An antibody aimed at this site on a bacterial DUF6471 domain-containing protein faced a mixed chemical problem. The mostly helical surface set a small patch of leucine, threonine and cysteine among charges of both signs, and covering a charge is costly unless something replaces its lost water.

Target sequence: MWRETVSRIIKSEMSARGVKYQDLSDRLKTLGIQQSADNLRNKINKGILGADLFVQILLCLESQALDMVRVKGITEDVKKNAPNK

Starting antibody Fv: VH: QVQLVQSGAEVKKPGSSVKVSCKASGYSGRFRVYSWVRQAPGQGLEYLGYIIARLDYTNYNEKFKGRVTITADKSTSTAYMELSSLRSEDTAVYYCARDVSRTSPNDGMGVWGQGTMVTVSS VL: DVVMTQSPLSLPVTLGQPASISCRSSQSLEDSDGVAYLNWFQQRPGQSPRRLIYKGSNRSSGVPDRFSGSGSGTDFTLKISRVEAEDVGVYYCMQYYTTPYTFGQGTKLEIK

Modelled complex:
């Protein structure tokens, strides 16, 4: 549930800016962070990244702030579609 | 198309500082990397550092430790490189370079300015 | 720092003939996906450098198809299939895999 929320937050930001995984990899590399495009795809799709990488990704995507109203909306949508609970 | 226009040539005395500007013409997105490279007369290319203008994040070649300062003014699309404590060995053409890709901002110096000659003489 | 070594340093070529420039790095320039962070630049006499090839083998916009890049790991090659008069200049490889970014010494291409 929360992993899917993280995944959707990042993918939404990437889509809004037309940033693909290789582009994100190059942005992170410029900050000194080594994450290949395939590693990012896997981590982001599964929502299995640490908080440090999450912040670094949002910085590279030039996100102004994490919109908690939107996060709550994503969380509620994820809960509706969960198979149990 | 992106063009980088640099400030004019400078003649400086040893021990002084120089600040070179690099203005990007045309809009080209938000996450941009401005790099600085120099070339002494008859010599090869030497990396000084870069700035991610939007983030004020800099990287400097340790060789120039403490003498190089790179800044940017996002409102004017202008990057600056300041080199302090000038020596005669700093006589060179100073280039700015920037990425050109719309989505992959560090594409390894895709476009270059015209260069700024800095001459350090007594 | 990553050391970039070019060969040859001087390259006299007859017009219309092929040219080949080698660049070797002191460590691999590839990430775990095999993406190479190696570019080639041309500097014509009296001009700023111009990027020819990025990420090992991709031609920059406006670069003629007679220029090609190849290689992997630590060994990279720039080829010009048929040298033209406007190809005179100095050619540099550059790694941007890790900072500080470093250039080869340059290869001066001249027409015999």
């Amino acid at each position: 549930m929360w992993r899917e929320t993280v995944s959707r937050i990042i993918k939404s930001e990437m889509s809004a800016r037309g940033v693909k995984y290789q582009d994100l990899s190059d942005r992170l590399k410029t900050l000194g962070i080594q994450q290949s495009a395939d590693n990012l795809r896997n981590k982001i799709n599964k929502g299995i990244l640490g908080a440090d990488l999450f912040v670094q990704i949002l910085l590279c995507l030039e996100s102004q702030a994490l919109d908690m109203v939107r996060v709550k909306g994503i969380t509620e949508d994820v809960k509706k579609n969960a198979p149990n609970k | 198309q992106v063009q980088l226009v640099q400030s004019g040539a400078e003649v400086k005395k040893p021990g002084s500082s120089v600040k070179v500007s690099c203005k990007a013409s045309g809009y080209s997105g938000r996450f941009r990397v401005y790099s600085w490279v120099r070339q002494a007369p008859g010599q090869g290319l030497e990396y000084l550092g870069y700035i991610i203008a939007r983030l004020d994040y800099t990287n400097y070649n340790e060789k120039f430790k403490g003498r190089v300062t790179i800044t940017a003014d996002k409102s004017t699309s202008t990057a600056y490189m300041e080199l302090s404590s000038l020596r005669s060995e700093d006589t060179a053409v100073y280039y700015c370079a920037r990425d050109v890709s719309r989505t992959s901002p560090n594409d390894g110096m895709g476009v270059w300015g015209q260069g700024t000659m800095v001459t350090v003489s007594s | 720092d990553v050391v970039m070594t070019q060969s040859p340093l001087s390259l006299p070529v007859t017009l219309g003939q092929p040219a080949s420039i080698s660049c070797r790095s002191s460590q691999s320039l590839e990430d775990s996906d095999g993406v190479a962070y190696l570019n080639w630049f041309q500097q014509r006499p009296g001009q700023s450098p111009r990027r020819l090839i990025y990420k090992g083998s991709n031609r920059s916009s406006g670069v003629p198809d007679r220029f090609s890049g190849s290689g992997s790991g630590t060994d990279f090659t720039l080829k010009i299939s048929r040298v033209e008069a406007e190809d005179v200049g100095v050619y540099y490889c550059m790694q941007y895999y890790t900072t500080p970014y470093t250039f080869g010494q340059g290869t001066k291409l001249e027409i015999k």

All structures and binding effects here were computed, not measured, and may be mistaken. Numbering runs sequentially along each chain. Antibody residues are marked heavy-chain or light-chain, and unmarked residues belong to the target. Each candidate was built on and compared with the reference, the best design so far.

## Candidate 1

Heavy-chain V33N + light-chain Y37Q replaced a valine resting on Thr30 and a tyrosine that hydrogen-bonded to Gln22 and Asp26 while leaning on Lys29. The pair ranked worse than the start. No reliable binding pose emerged, so the cause stayed unclear.

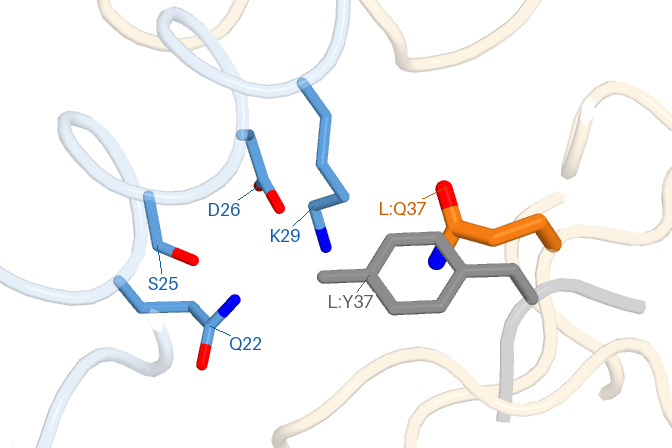
Light-chain Y37Q near Gln22, Asp26 and Lys29, with the old side chain gray, the new one orange and target residues blue. Here and below, any dashes link polar atoms that lie close in one sampled model; the discussion ignores those that don't recur across predictions.

## Candidate 2

Before heavy-chain R54Y + Y57F + T103V, the arginine formed a salt bridge with Glu62, the tyrosine lay against Leu31 and hydrogen-bonded to its backbone, and the threonine grazed Gly18 and Asp23. This candidate ranked better and became the reference. The new rings kept the packing on Glu62 and Leu31 without those polar bonds, while valine also brushed Arg17 and Arg27. Packing may have mattered more than the lost bonds.

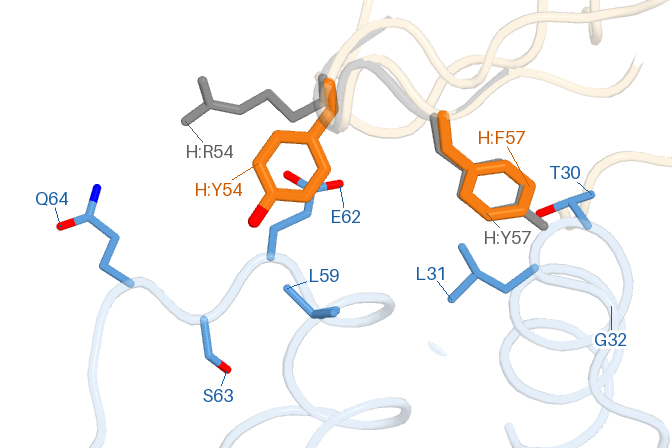
Heavy-chain R54Y + Y57F beside Leu31, Glu62 and Gln64.

## Candidate 3

Heavy-chain F31Y + F57D changed two phenylalanines, the first against Arg27, Cys60 and Glu62, the second against Leu31. The result was expected to be a far weaker binder and could not be placed confidently. A charge beside the greasy Leu31 was one plausible cause.

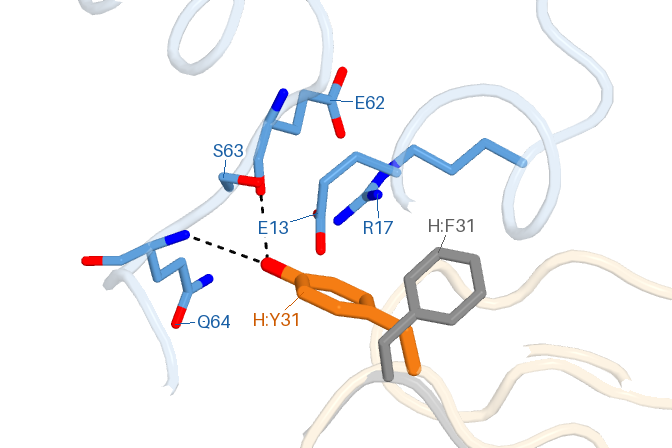
Heavy-chain F31Y with Arg17 and Glu62, the old binder overlaid on the new pose.

## Candidate 4

Next came heavy-chain F31W + light-chain Y97Q + light-chain Y101W. The phenylalanine touched Arg27, Cys60 and Glu62, the first tyrosine's backbone bonded to Lys29, and the second had no steady partner. The trio outperformed the reference in silico and was carried forward. Tryptophan additionally reached Leu31, and glutamine added a hydrogen bond to Lys29. These gains perhaps outweighed the hydrogen bonds lost from the heavy-chain backbone to Glu62 and from light-chain Tyr37 to Asp26.

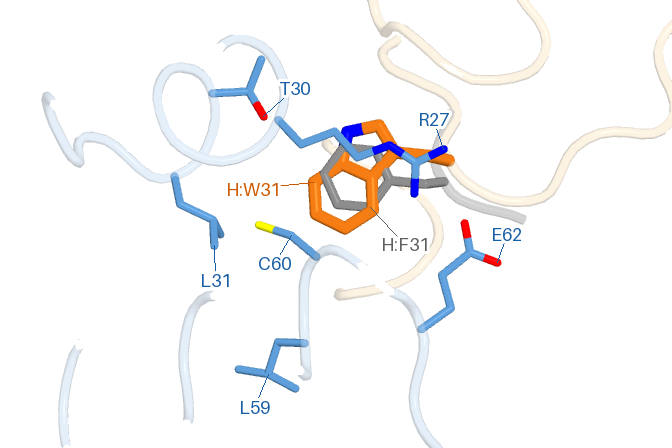
Heavy-chain F31W among Arg27, Leu31, Cys60 and Glu62.

## Candidate 5

Heavy-chain I52V + N106G trimmed an isoleucine touching Thr30 and Leu31 and an asparagine by then lacking steady contacts. Predicted to be helpful, both changes entered the reference. Valine kept only Thr30, and glycine skimmed Asp26. The contacts did not explain the gain.

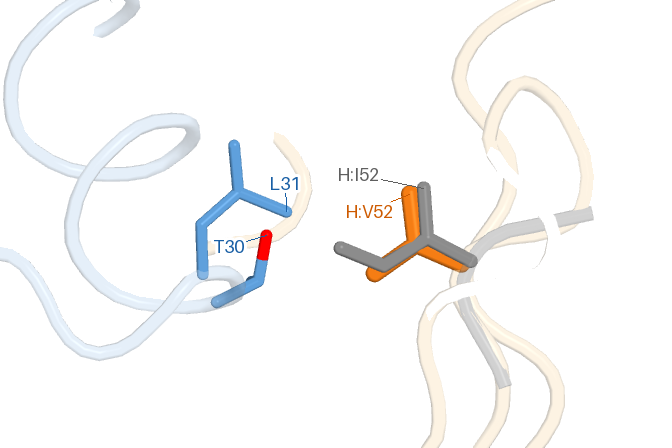
Heavy-chain I52V next to Thr30 and Leu31.

## Candidate 6

Heavy-chain V103H + heavy-chain P105S + light-chain D33Y altered a valine on Asp23, a proline against Asp26, Arg27 and Thr30, and an aspartate hydrogen-bonded to Ser36 and the backbone of Ala37 and Asp38. It ranked far worse, with no dependable pose. Aspartate suits the exposed backbone amides at a helix's start, and proline stiffens loops, so either loss could have hurt.

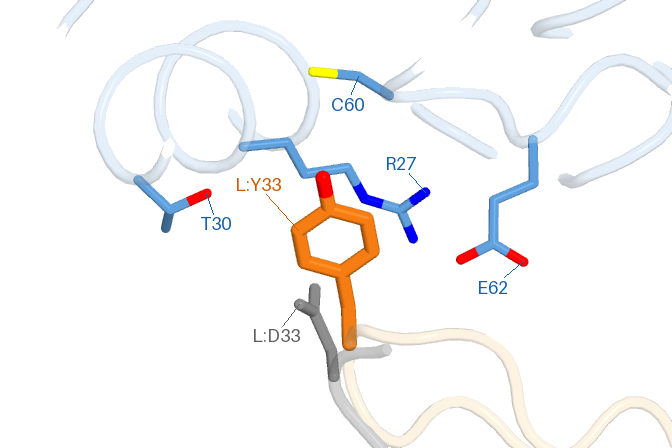
Light-chain D33Y with Arg27, Thr30 and Cys60, the old binder overlaid on the new pose.

## Candidate 7

Heavy-chain P105W + heavy-chain G106Y + light-chain Y37D replaced that same proline, the glycine near Asp26, and the tyrosine on Gln22 and Lys29. The set was predicted to be very harmful. Aspartate gained a salt bridge to Lys29, but light-chain Gln97 lost its bonds there. Tryptophan held only Thr30 and the new tyrosine merely grazed Asp26, suggesting that bulky rings fitted this loop poorly.

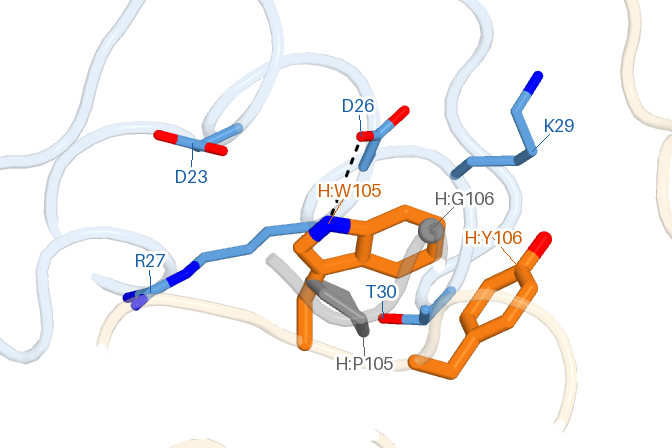
Heavy-chain P105W + G106Y near Asp26, Arg27 and Thr30.

## Candidate 8

In heavy-chain R30T + heavy-chain F57H + light-chain D31N, the outgoing residues respectively paired with Glu62, covered Leu31 and brushed Ser36. The ranking hardly moved, and the reference stayed. Threonine hydrogen-bonded to Glu62, the other two contacts persisted, and light-chain Tyr37 regained Asp26, possibly offsetting the lost salt bridge.

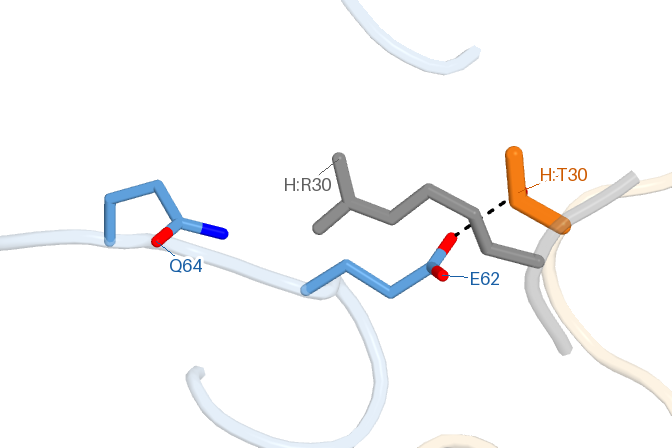
Heavy-chain R30T beside Glu62 and Gln64.

## Candidate 9

Heavy-chain W31Q + light-chain S32H + light-chain D33K exchanged the tryptophan on Arg27, Leu31 and Cys60 and both residues bonded to Ser36. It underperformed badly in silico, leaving its pose uncertain. Lysine might seem a good match for nearby Asp38, but its side chain cannot accept backbone hydrogen bonds as aspartate can. That or the missing ring may have been responsible.

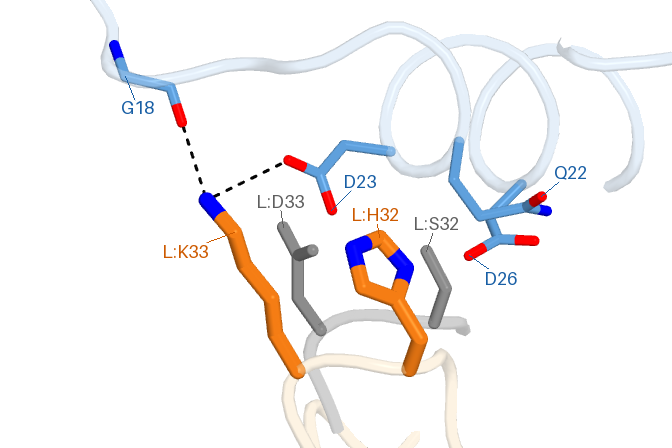
Light-chain S32H + D33K with Gln22, Asp23 and Asp26, the old binder overlaid on the new pose.

## Candidate 10

Heavy-chain V33W + heavy-chain Y54F + light-chain Y37M changed the valine on Thr30 and the tyrosines hydrogen-bonded to Gln64 and Gln22. A much weaker binder was predicted. Both hydrogen bonds vanished, and methionine scarcely reached Lys29. Tryptophan met Thr30 while heavy-chain Val52 lost it, which hinted at crowding.

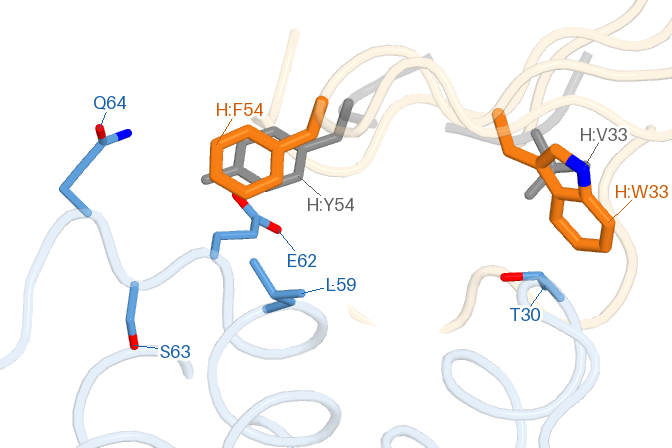
Heavy-chain V33W + Y54F near Thr30, Glu62 and Gln64.

## Candidate 11

Heavy-chain W31F + F57N swapped two rings that both touched Leu31. The changes were predicted to be harmless but were not kept. The new phenylalanine held Arg27 and Cys60, while asparagine touched Leu31 and bonded to the Thr30 backbone. Heavy-chain position 57 apparently did not require a ring.

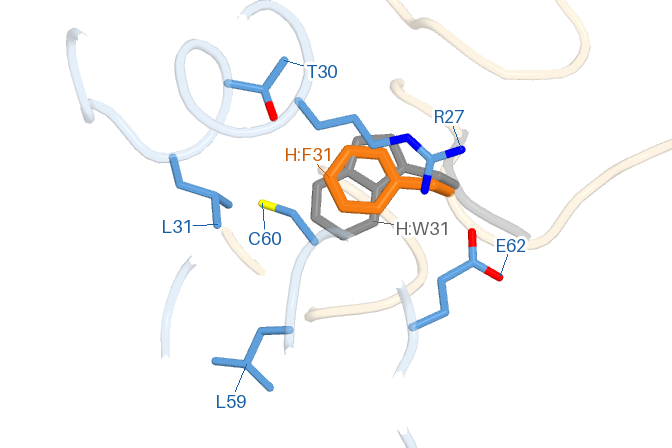
Heavy-chain W31F among Arg27, Leu31 and Cys60.

## Candidate 12

Heavy-chain R30T + W31Q replaced the arginine paired with Glu62 and the tryptophan spanning Arg27, Leu31 and Cys60. This ranked far worse. Threonine only skimmed Glu62, and glutamine touched Glu62 and bonded to the Cys60 backbone without reproducing the ring's packing. Since the threonine had been tolerated in candidate 8, losing the ring was the likelier cause.

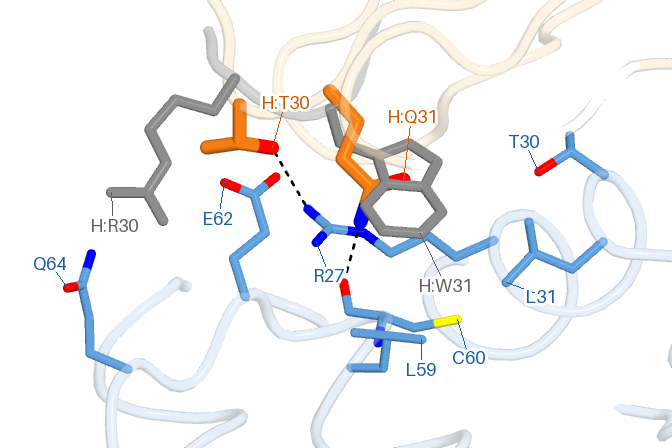
Heavy-chain R30T + W31Q near Arg27, Cys60 and Glu62.

## Candidate 13

Heavy-chain F57H + V103T changed the phenylalanine on Leu31 and the valine on Asp23. It tied in silico with the reference, which was retained. Both contacts survived, and threonine added a hydrogen bond to Asp23. Similar shapes probably made these easy substitutions.

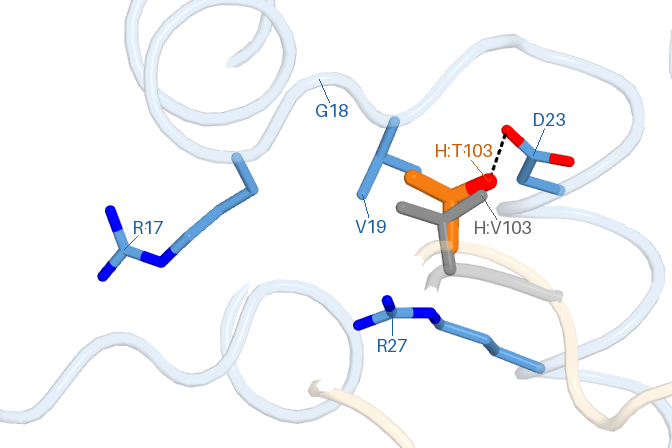
Heavy-chain V103T beside Asp23 and Arg27.

## Candidate 14

Heavy-chain F57L + light-chain K55H replaced the ring on Leu31 and the lysine salt-bridged to Asp26. The prediction was strongly harmful. Histidine touched Gln22 and offered Asp26 only a hydrogen bond, leucine made glancing contacts, and neighbouring heavy-chain residues lost packing on Thr30 and Leu31. Given the tolerance at heavy-chain position 57, the lost charge pair was the stronger suspect.

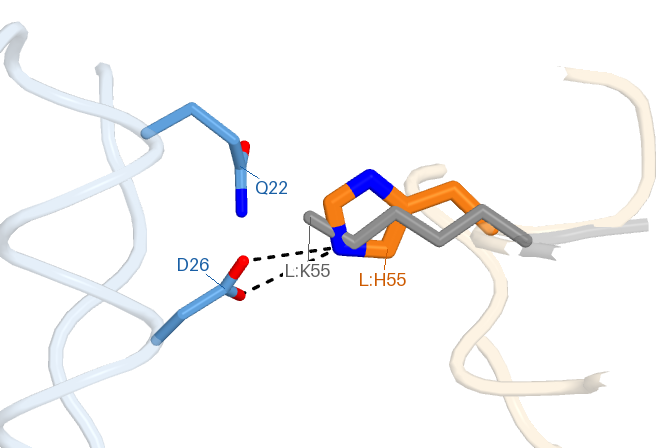
Light-chain K55H next to Gln22 and Asp26.

## Candidate 15

Heavy-chain R30N + V103D + S104N altered the arginine paired with Glu62, the valine on Asp23 and a serine bonded to Asp26. It underperformed in silico. Neither asparagine made a firm contact, and the new aspartate sat close to Asp23, where like charges probably repelled.

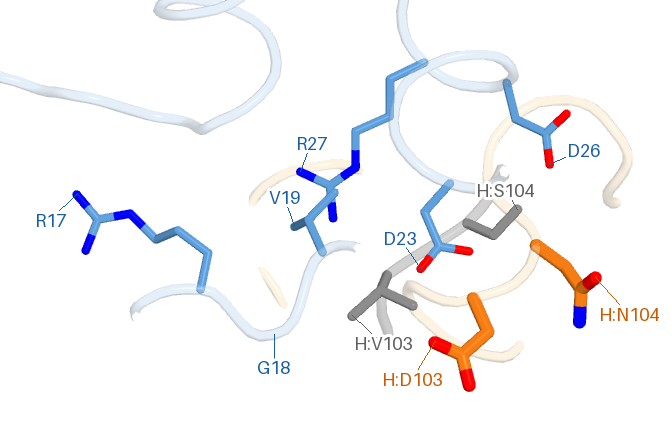
Heavy-chain V103D + S104N near Asp23, Asp26 and Arg27.

## Candidate 16

Heavy-chain R30M + heavy-chain Y54R + light-chain Y37F exchanged the arginine on Glu62 and the tyrosines bonded to Gln64 and Gln22. It was expected to be a weaker binder. Methionine lay against Glu62, the new arginine took over the salt bridge, and phenylalanine stayed on Lys29. Both tyrosine hydrogen bonds were gone, which may explain the decline.

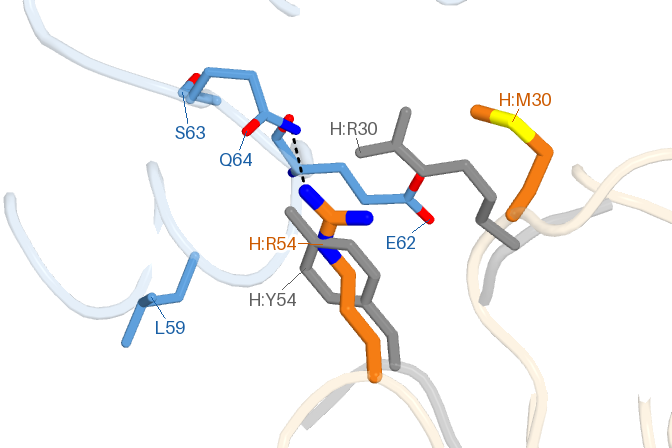
Heavy-chain R30M + Y54R beside Glu62 and Gln64.

## Candidate 17

Heavy-chain F57Y + light-chain Q97Y restored two original tyrosines in place of residues contacting Leu31 and Lys29. It ranked about level, and the reference stood. A hydrogen bond to the Leu31 backbone returned while one to Lys29 disappeared, perhaps an even trade.

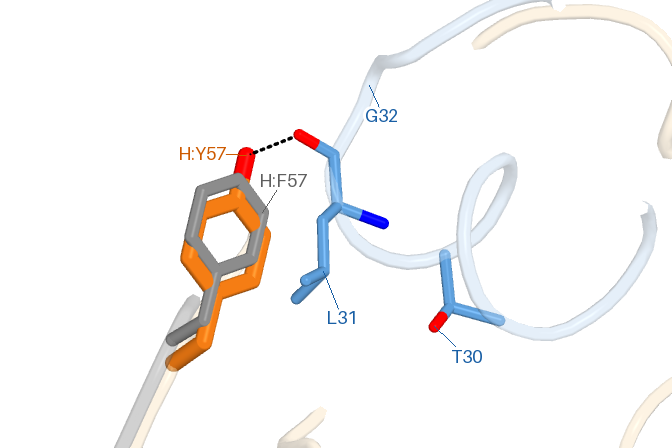
Heavy-chain F57Y near Thr30, Leu31 and Gly32.

## What this target wants

Candidate 5 was the best design overall, carrying heavy-chain F31W + I52V + R54Y + Y57F + T103V + N106G and light-chain Y97Q + Y101W. It ranked far better than the start, with moderate confidence in its predicted interface.

Final sequences: VH: QVQLVQSGAEVKKPGSSVKVSCKASGYSGRWRVYSWVRQAPGQGLEYLGYIVAYLDFTNYNEKFKGRVTITADKSTSTAYMELSSLRSEDTAVYYCARDVSRVSPGDGMGVWGQGTMVTVSS VL: DVVMTQSPLSLPVTLGQPASISCRSSQSLEDSDGVAYLNWFQQRPGQSPRRLIYKGSNRSSGVPDRFSGSGSGTDFTLKISRVEAEDVGVYYCMQYQTTPWTFGQGTKLEIK

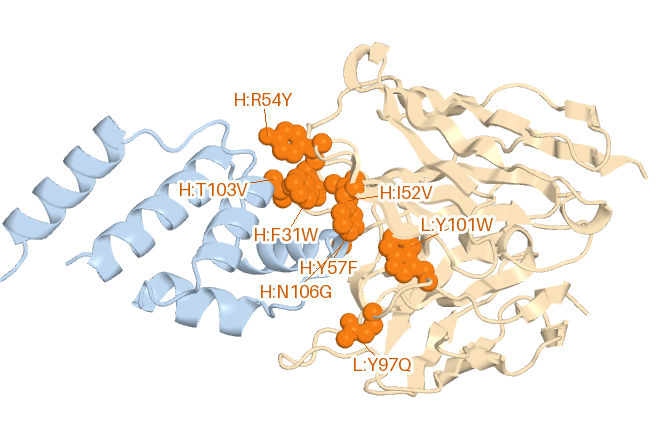
The final complex, with the target pale blue, the binder pale orange and side chains differing from the start as orange spheres.

Changes always came in groups, so lessons about single positions are inferences. The predictions favored tryptophan or phenylalanine at heavy-chain position 31, over Arg27 and Cys60. Nearby, compact heavy-chain Val33 and Val52 joined heavy-chain Tyr50 on Thr30, while heavy-chain Tyr54 reached Glu62 and Gln64. Along Asp23, Asp26 and Arg27, they favored small neutral residues: valine or threonine at heavy-chain position 103, followed by serine, proline and glycine. Heavy-chain position 57 was more forgiving, accepting phenylalanine, tyrosine, histidine or asparagine against Leu31.

On the polar side, the predictions favored light-chain Asp33 at Ser36 and the adjoining backbone, light-chain Tyr37 at Gln22 and Lys29, and light-chain Lys55 opposite Asp26. They disfavored combinations that removed those partners, put glutamine at heavy-chain position 31, placed acids beside Leu31 or Asp23, or set tryptophan at heavy-chain position 33 or 105.